# Tuning a nanobody against a DUF306 domain-containing protein

The target is a DUF306 domain-containing protein from Micrococcales, possibly one domain of a longer chain. The nanobody's site spans a largely nonpolar stretch of strands and the neighboring loops, which carry several acidic residues. Every structure and binding outcome here is predicted by computer, and none is measured.

Target sequence: MLETAQAALPLQITRAELGPDPILLLSGPGWAANFSCDWSLEGNGHRIDRNYSDGNILNDAAECTTQDLEFLIDQQIEAITSNAQMIDPIFQISGGIELRVHAETDIDPWVLGLPGITLVGIADKPQ

Starting nanobody: QWQLVESGGGLVQAGGSLRLSCTASGFTGRIHPRGWYRQTAGNEREWVAFIRSDGRANYADSVKGRFTISRDNAKNTVYLQMNSLKPEDTAVYYCATYVVEGPENVTYWGQGTPVTVSS

Co-folded model of the target and the binder:
């Protein structure tokens, strides 16, 4: 899994959106991804965290919106830090930004669509 | 080759309850129902409820406290328990999933199940 994903790098980000509750949706030329698990973005003066505790812990803004993701546009995923099965990978994004994910189940916690293959996240100990 | 199939809609009096079901069926097991939308005639579909991979749920303000989304992973099915129904809840209810297809994030819909709440 990791070797296949690394062969597709870099992945330019031309769209970044929040879906309901919010699911993180990224895409660019020839690829797309969604993250319906716990995810966070941090680096270069940005911190966005989807972990809910009371809705006011994520960052200095009251709620995260698609506009808060504009800093990702024209950045690219440059590296992936993980084991071979990509359990809870860290996506290294240009500009010193990290996308961290955590999967609690095997119910498609994140999906990465690449040319000719789709990679689907798994949990270490699914509930 | 696969589809989302909604069921459980019908006619109910205000204050009543209904339980909607949505099953992803067909060849691939990677299609997971994620949420519910609804639509009235002449209007755009509006989001109602969403369930994350981890089972956490979120709801539109108009249904919070009355509707509950849940999932049965073994059956690849999501449910919408609708309590304390109001005439304003009258709509066609659509099951939805998000799918990555090539370079795109795509939303797929079922055919819908109609719900009518009489006063």

Numbering is sequential along each chain and follows no antibody scheme. Each step changes the parent sequence, meaning the best design so far, and is compared with it.

## CDR2 at the acidic loops, CDR3 on the strands

What does N58Y do in CDR2? It is predicted to destabilize the complex, so the parent sequence keeps N58. The asparagine rests against target D21, whereas tyrosine meets target P22. Binder F50 and R52 also pick up P22, and R52 loses its contact with D21, suggesting that the bulky ring disturbs the fit around this loop.

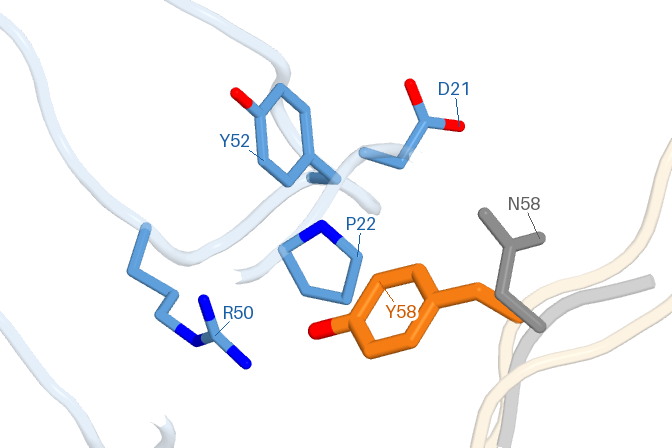
N58Y near target D21, P22, R50 and Y52, with the old side chain gray, the new one orange and target residues blue. In every panel, a dashed line is a polar contact in that particular model; the description keeps to bonds found in a majority of the models.

How do R52Y in CDR2 and N105S in CDR3 fare together? They are predicted to destabilize the complex severely and are dropped. In the parent sequence, binder R52 forms a salt bridge with target D38, while binder N105 lies against target L25 and hydrogen-bonds to the backbone of target L26 and A33. The variant cannot be placed reliably on the target. Tyrosine lacks the charge and serine has less reach, so either change could be responsible.

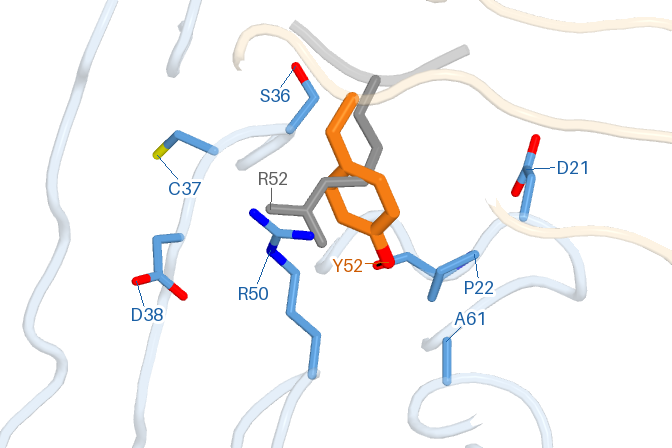
R52Y near target D21, S36, C37, D38 and R50.

What about N105R alone? This change is predicted to destabilize the complex greatly, leaving no dependable binding arrangement, and N105 stays. Asparagine's compact amide can both donate and accept hydrogen bonds. Arginine is probably too long to meet the backbone of target L26 and A33 in the same way.

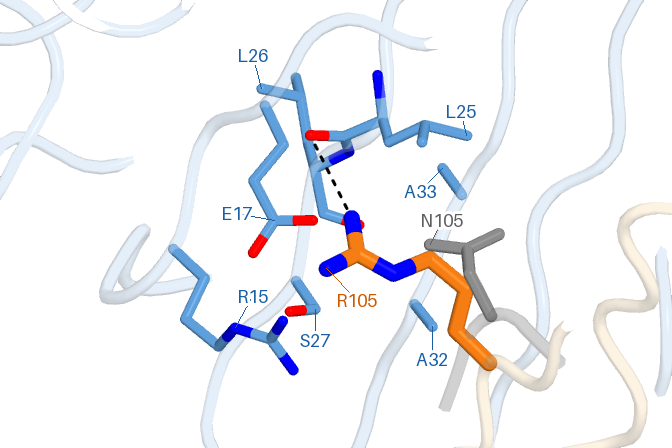
N105R near target L25, L26, S27, A32 and A33.

Does R56S in CDR2 make a difference? Predicted stability stays about the same, and the change is not kept. The arginine only grazes target D21, D38, N51 and Y52, and serine makes no lasting contact, so there seems little to lose here. Elsewhere, binder R30 gains a salt bridge with target D108.

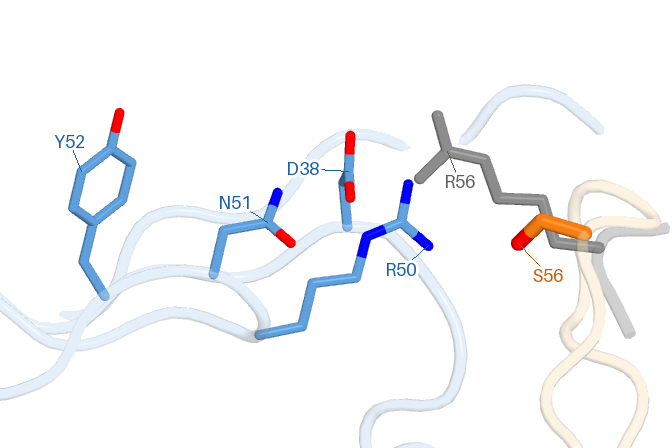
R56S near target D38, R50, N51 and Y52.

What happens with V100H in CDR3? A large destabilization is predicted, so the valine remains. Binder V100 nestles against target A32, A33, N34 and V111, whereas the histidine variant finds no convincing position on the target. This patch appears to suit a compact nonpolar side chain better than a larger, polar ring.

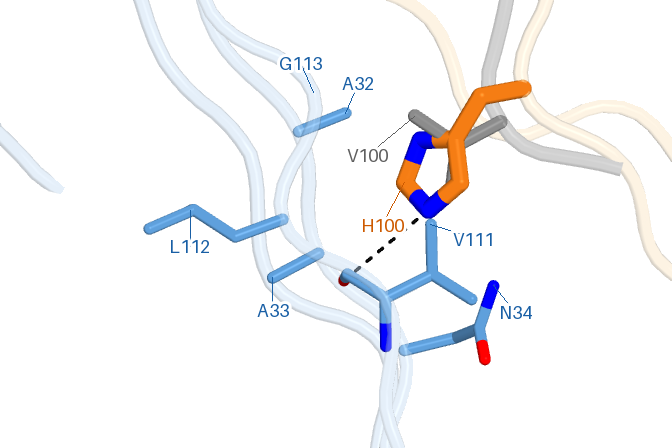
V100H near target A32, A33, N34 and V111.

How does P103S, further along CDR3, compare? It is predicted to leave the complex about as stable as before and is not adopted. Serine touches target G30 and W31 just as proline does, and binder S53 gains contact with target I107. The rigid proline ring seems dispensable.

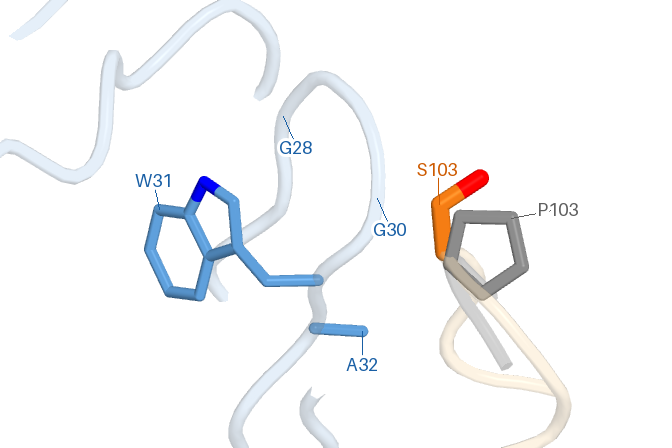
P103S near target G28, G30, W31 and A32.

## CDR1 and the middle of CDR3

What comes of pairing H32K in CDR1 with S53H in CDR2? Predicted stability is essentially unchanged, and neither is kept. Binder H32 lies against target I107 and D108, but lysine holds no steady contact. At binder position 53, histidine retains a hydrogen bond to the backbone of target I107 while giving up serine's bonds to target S36 and T105.

Binder R34 also loses its bonds to the target backbone. New contacts may offset these losses, including a salt bridge from binder R30 to target D108 and a hydrogen bond from binder R52 to the backbone of target C37.

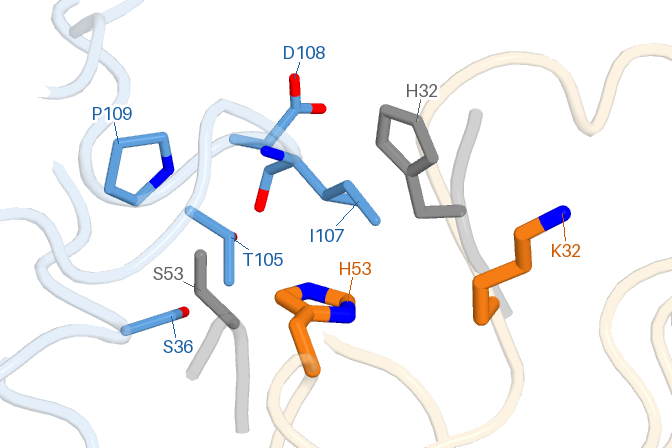
S53H and H32K near target S36, T105, I107, D108 and P109.

What does P103V do in CDR3? It is predicted to stabilize the complex and enters the parent sequence. Valine keeps the contacts with target G30 and W31 and also reaches target L114 and P115. The wider nonpolar contact plausibly outweighs a lost hydrogen bond between binder R34 and target S36.

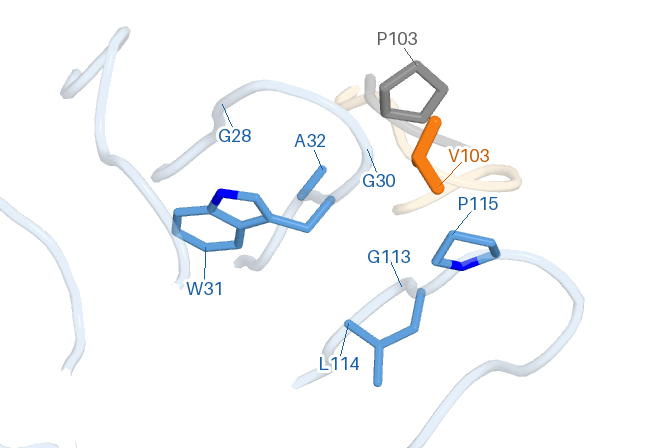
P103V near target G30, W31, L114 and P115.

And V103T at the same position? The change is predicted to be roughly neutral, so valine stays. Threonine touches the same target residues, and binder framework residue Y37 gains contact with target P20. Both side chains branch close to the backbone, unlike serine, which suggests that this shape matters more than being wholly nonpolar.

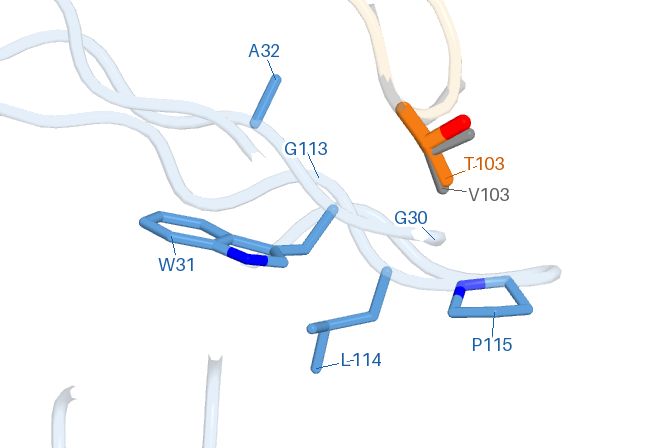
V103T near target G30, W31, L114 and P115.

How do R30W and H32R behave together in CDR1? They are predicted to destabilize the complex and are discarded. Binder position 30 still touches target V120, and position 32 still touches target I107 and D108. The contacts do not explain the result, and neither change can be singled out.

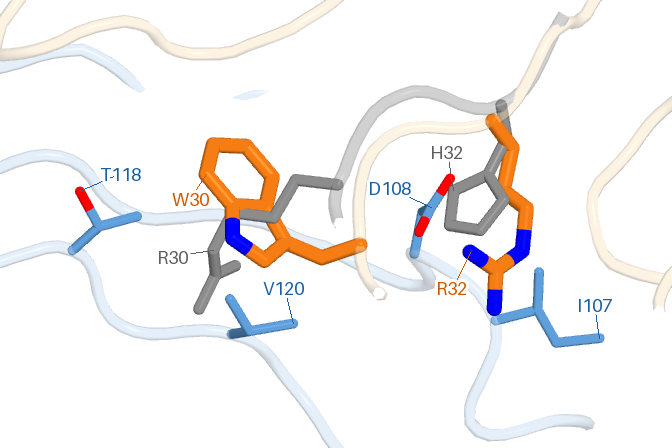
R30W and H32R near target I107, D108, T118 and V120.

## The CDRs around the site

What follows from N58S in CDR2 together with T107I in CDR3? The pair is predicted to stabilize the complex, and both are carried forward. In the current parent sequence, binder N58 hydrogen-bonds to the backbone of target D21, a residue that serine only brushes. Binder position 107 has no stable target contact before or after, and binder R34 loses a bond to the backbone of the target's own I107. These contacts offer no clear reason for the gain, which could come from either change.

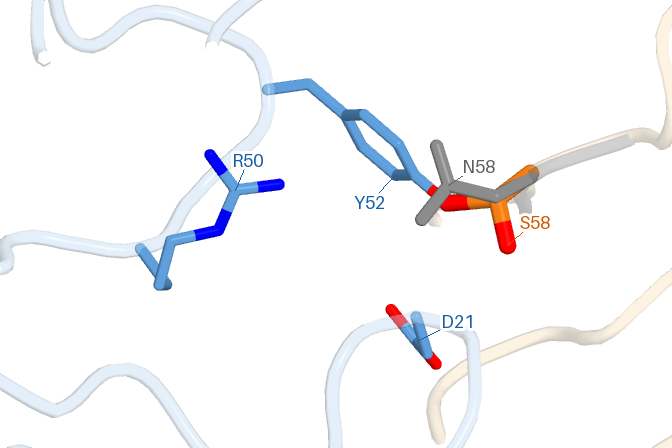
N58S near target D21, R50 and Y52.

What does H32K do by itself? It is predicted to destabilize the complex, so histidine is retained. Lysine keeps contact with target I107 but loses target D108, despite their opposite charges, and binder S53 stops resting against target I107. Poorer packing may be the cause. The same change is neutral alongside S53H in an earlier parent sequence, however, so its cost seems to depend on its surroundings.

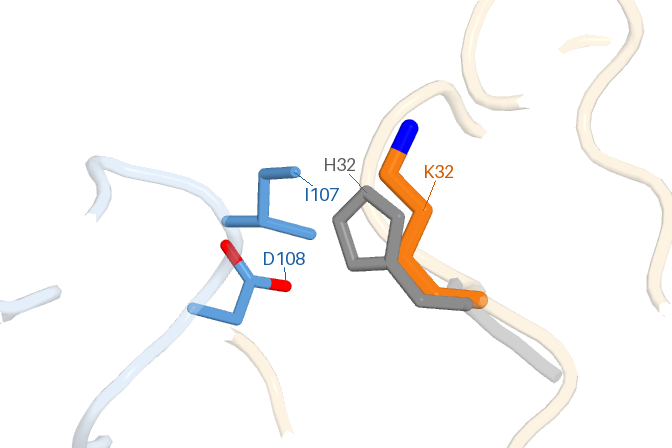
H32K near target I107 and D108.

How does CDR3 respond to V103L with N105H? The pair is predicted to destabilize the complex strongly and is dropped. Leucine keeps target G30, W31 and L114 but loses P115. Histidine lies against target L25, A32 and A33 and still bonds to the L26 backbone, but the bond to A33 is gone. Together with N105R, this hints at a need for asparagine's geometry, though leucine may share the blame.

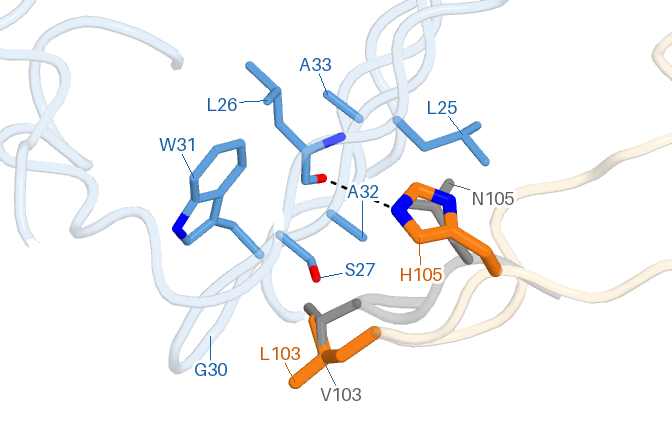
N105H and V103L near target L25, L26, G30, W31, A32 and A33.

## CDR2 between the target's loops

What is the effect of S53P? It is predicted to stabilize the complex and joins the parent sequence. Serine hydrogen-bonds to target T105 and touches target I107, whereas proline sits against target I107 and D108. Binder I31 now touches that isoleucine and bonds through its backbone to D108, and binder P33 meets target I23.

In exchange, binder H32 leaves target I107, binder R34 loses its bond to the D108 backbone, and binder R56 loses a salt bridge with target D38. Proline restricts the backbone and may favor a loop shape that seats CDR1 and CDR2 better together.

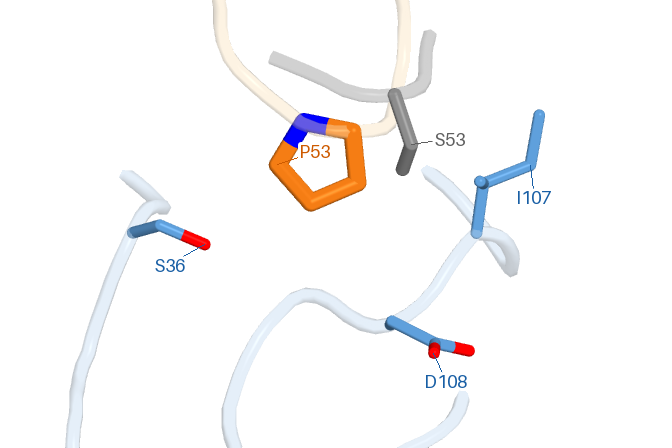
S53P near target S36, I107 and D108, with the old binder laid onto the new pose.

How do F50R in CDR2 and N105G in CDR3 fare? They are predicted to destabilize the complex severely, with no trustworthy placement of the binder, and neither is kept. Binder F50 covers target P20, D21 and I23, and arginine would bring a charge to that partly nonpolar patch. Glycine removes the side chain that lies beside target L25, L26 and A33. Either loss could account for the outcome.

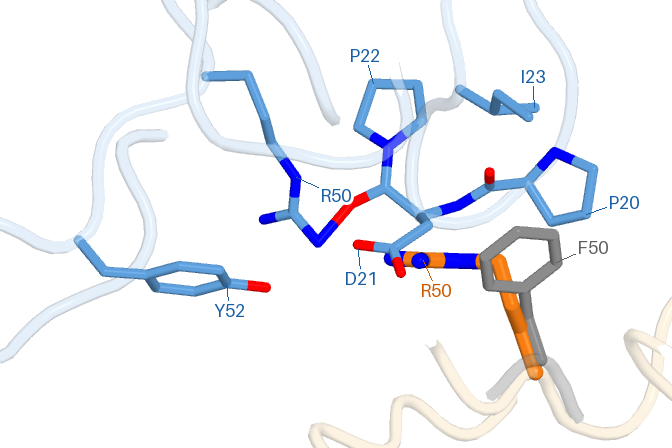
F50R near target P20, D21, P22 and I23, with the variant laid onto the earlier design's pose.

What about F50K alone? It is predicted to destabilize the complex greatly, so phenylalanine stays. Lysine touches target P20 and D21 and bonds to the D21 backbone, but it loses target I23. The binder shifts, and its I31 and P33 lose the contacts gained with S53P. The aromatic ring probably helps position the whole nanobody, a role that an extra hydrogen bond does not fill.

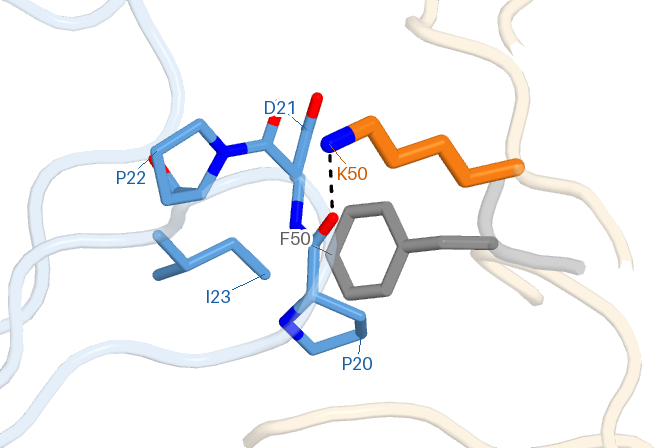
F50K near target P20, D21, P22 and I23.

## The whole interface

The best design carries S53P, N58S, P103V and T107I. Its complex is predicted to be far more stable than the starting one, and its interface is modelled with confidence.

Its sequence: QWQLVESGGGLVQAGGSLRLSCTASGFTGRIHPRGWYRQTAGNEREWVAFIRPDGRASYADSVKGRFTISRDNAKNTVYLQMNSLKPEDTAVYYCATYVVEGVENVIYWGQGTPVTVSS

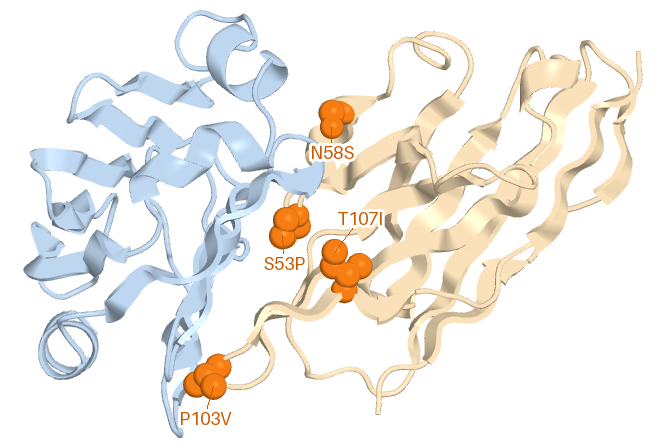
The final complex, with the target pale blue, the binder pale orange and side chains that differ from the start as orange spheres.

What does this target want from a binder? Along the strands, the predictions favor a closely fitted CDR3. That means compact, nonpolar V100 against target A32 to N34 and V111, valine or threonine at position 103 reaching target L114 and P115, and N105 bonding to the backbone of target L26 and A33. Around target P20 and I23 they favor aromatic F50, accompanied by binder W47 and Y98, which are not varied here.

At the loops, the predictions favor binder P53 against target I107 and D108. Binder R52 forms salt bridges with target D21 and D38, though its contribution is never isolated, and binder S58 and I107 are supported only as a pair. The predictions argue against a positive charge at binder position 50, histidine at 100, tyrosine at 58 and replacing N105, and they give no support to lysine or arginine at 32. Even beside acidic target residues, fit appears to count for more than added positive charge.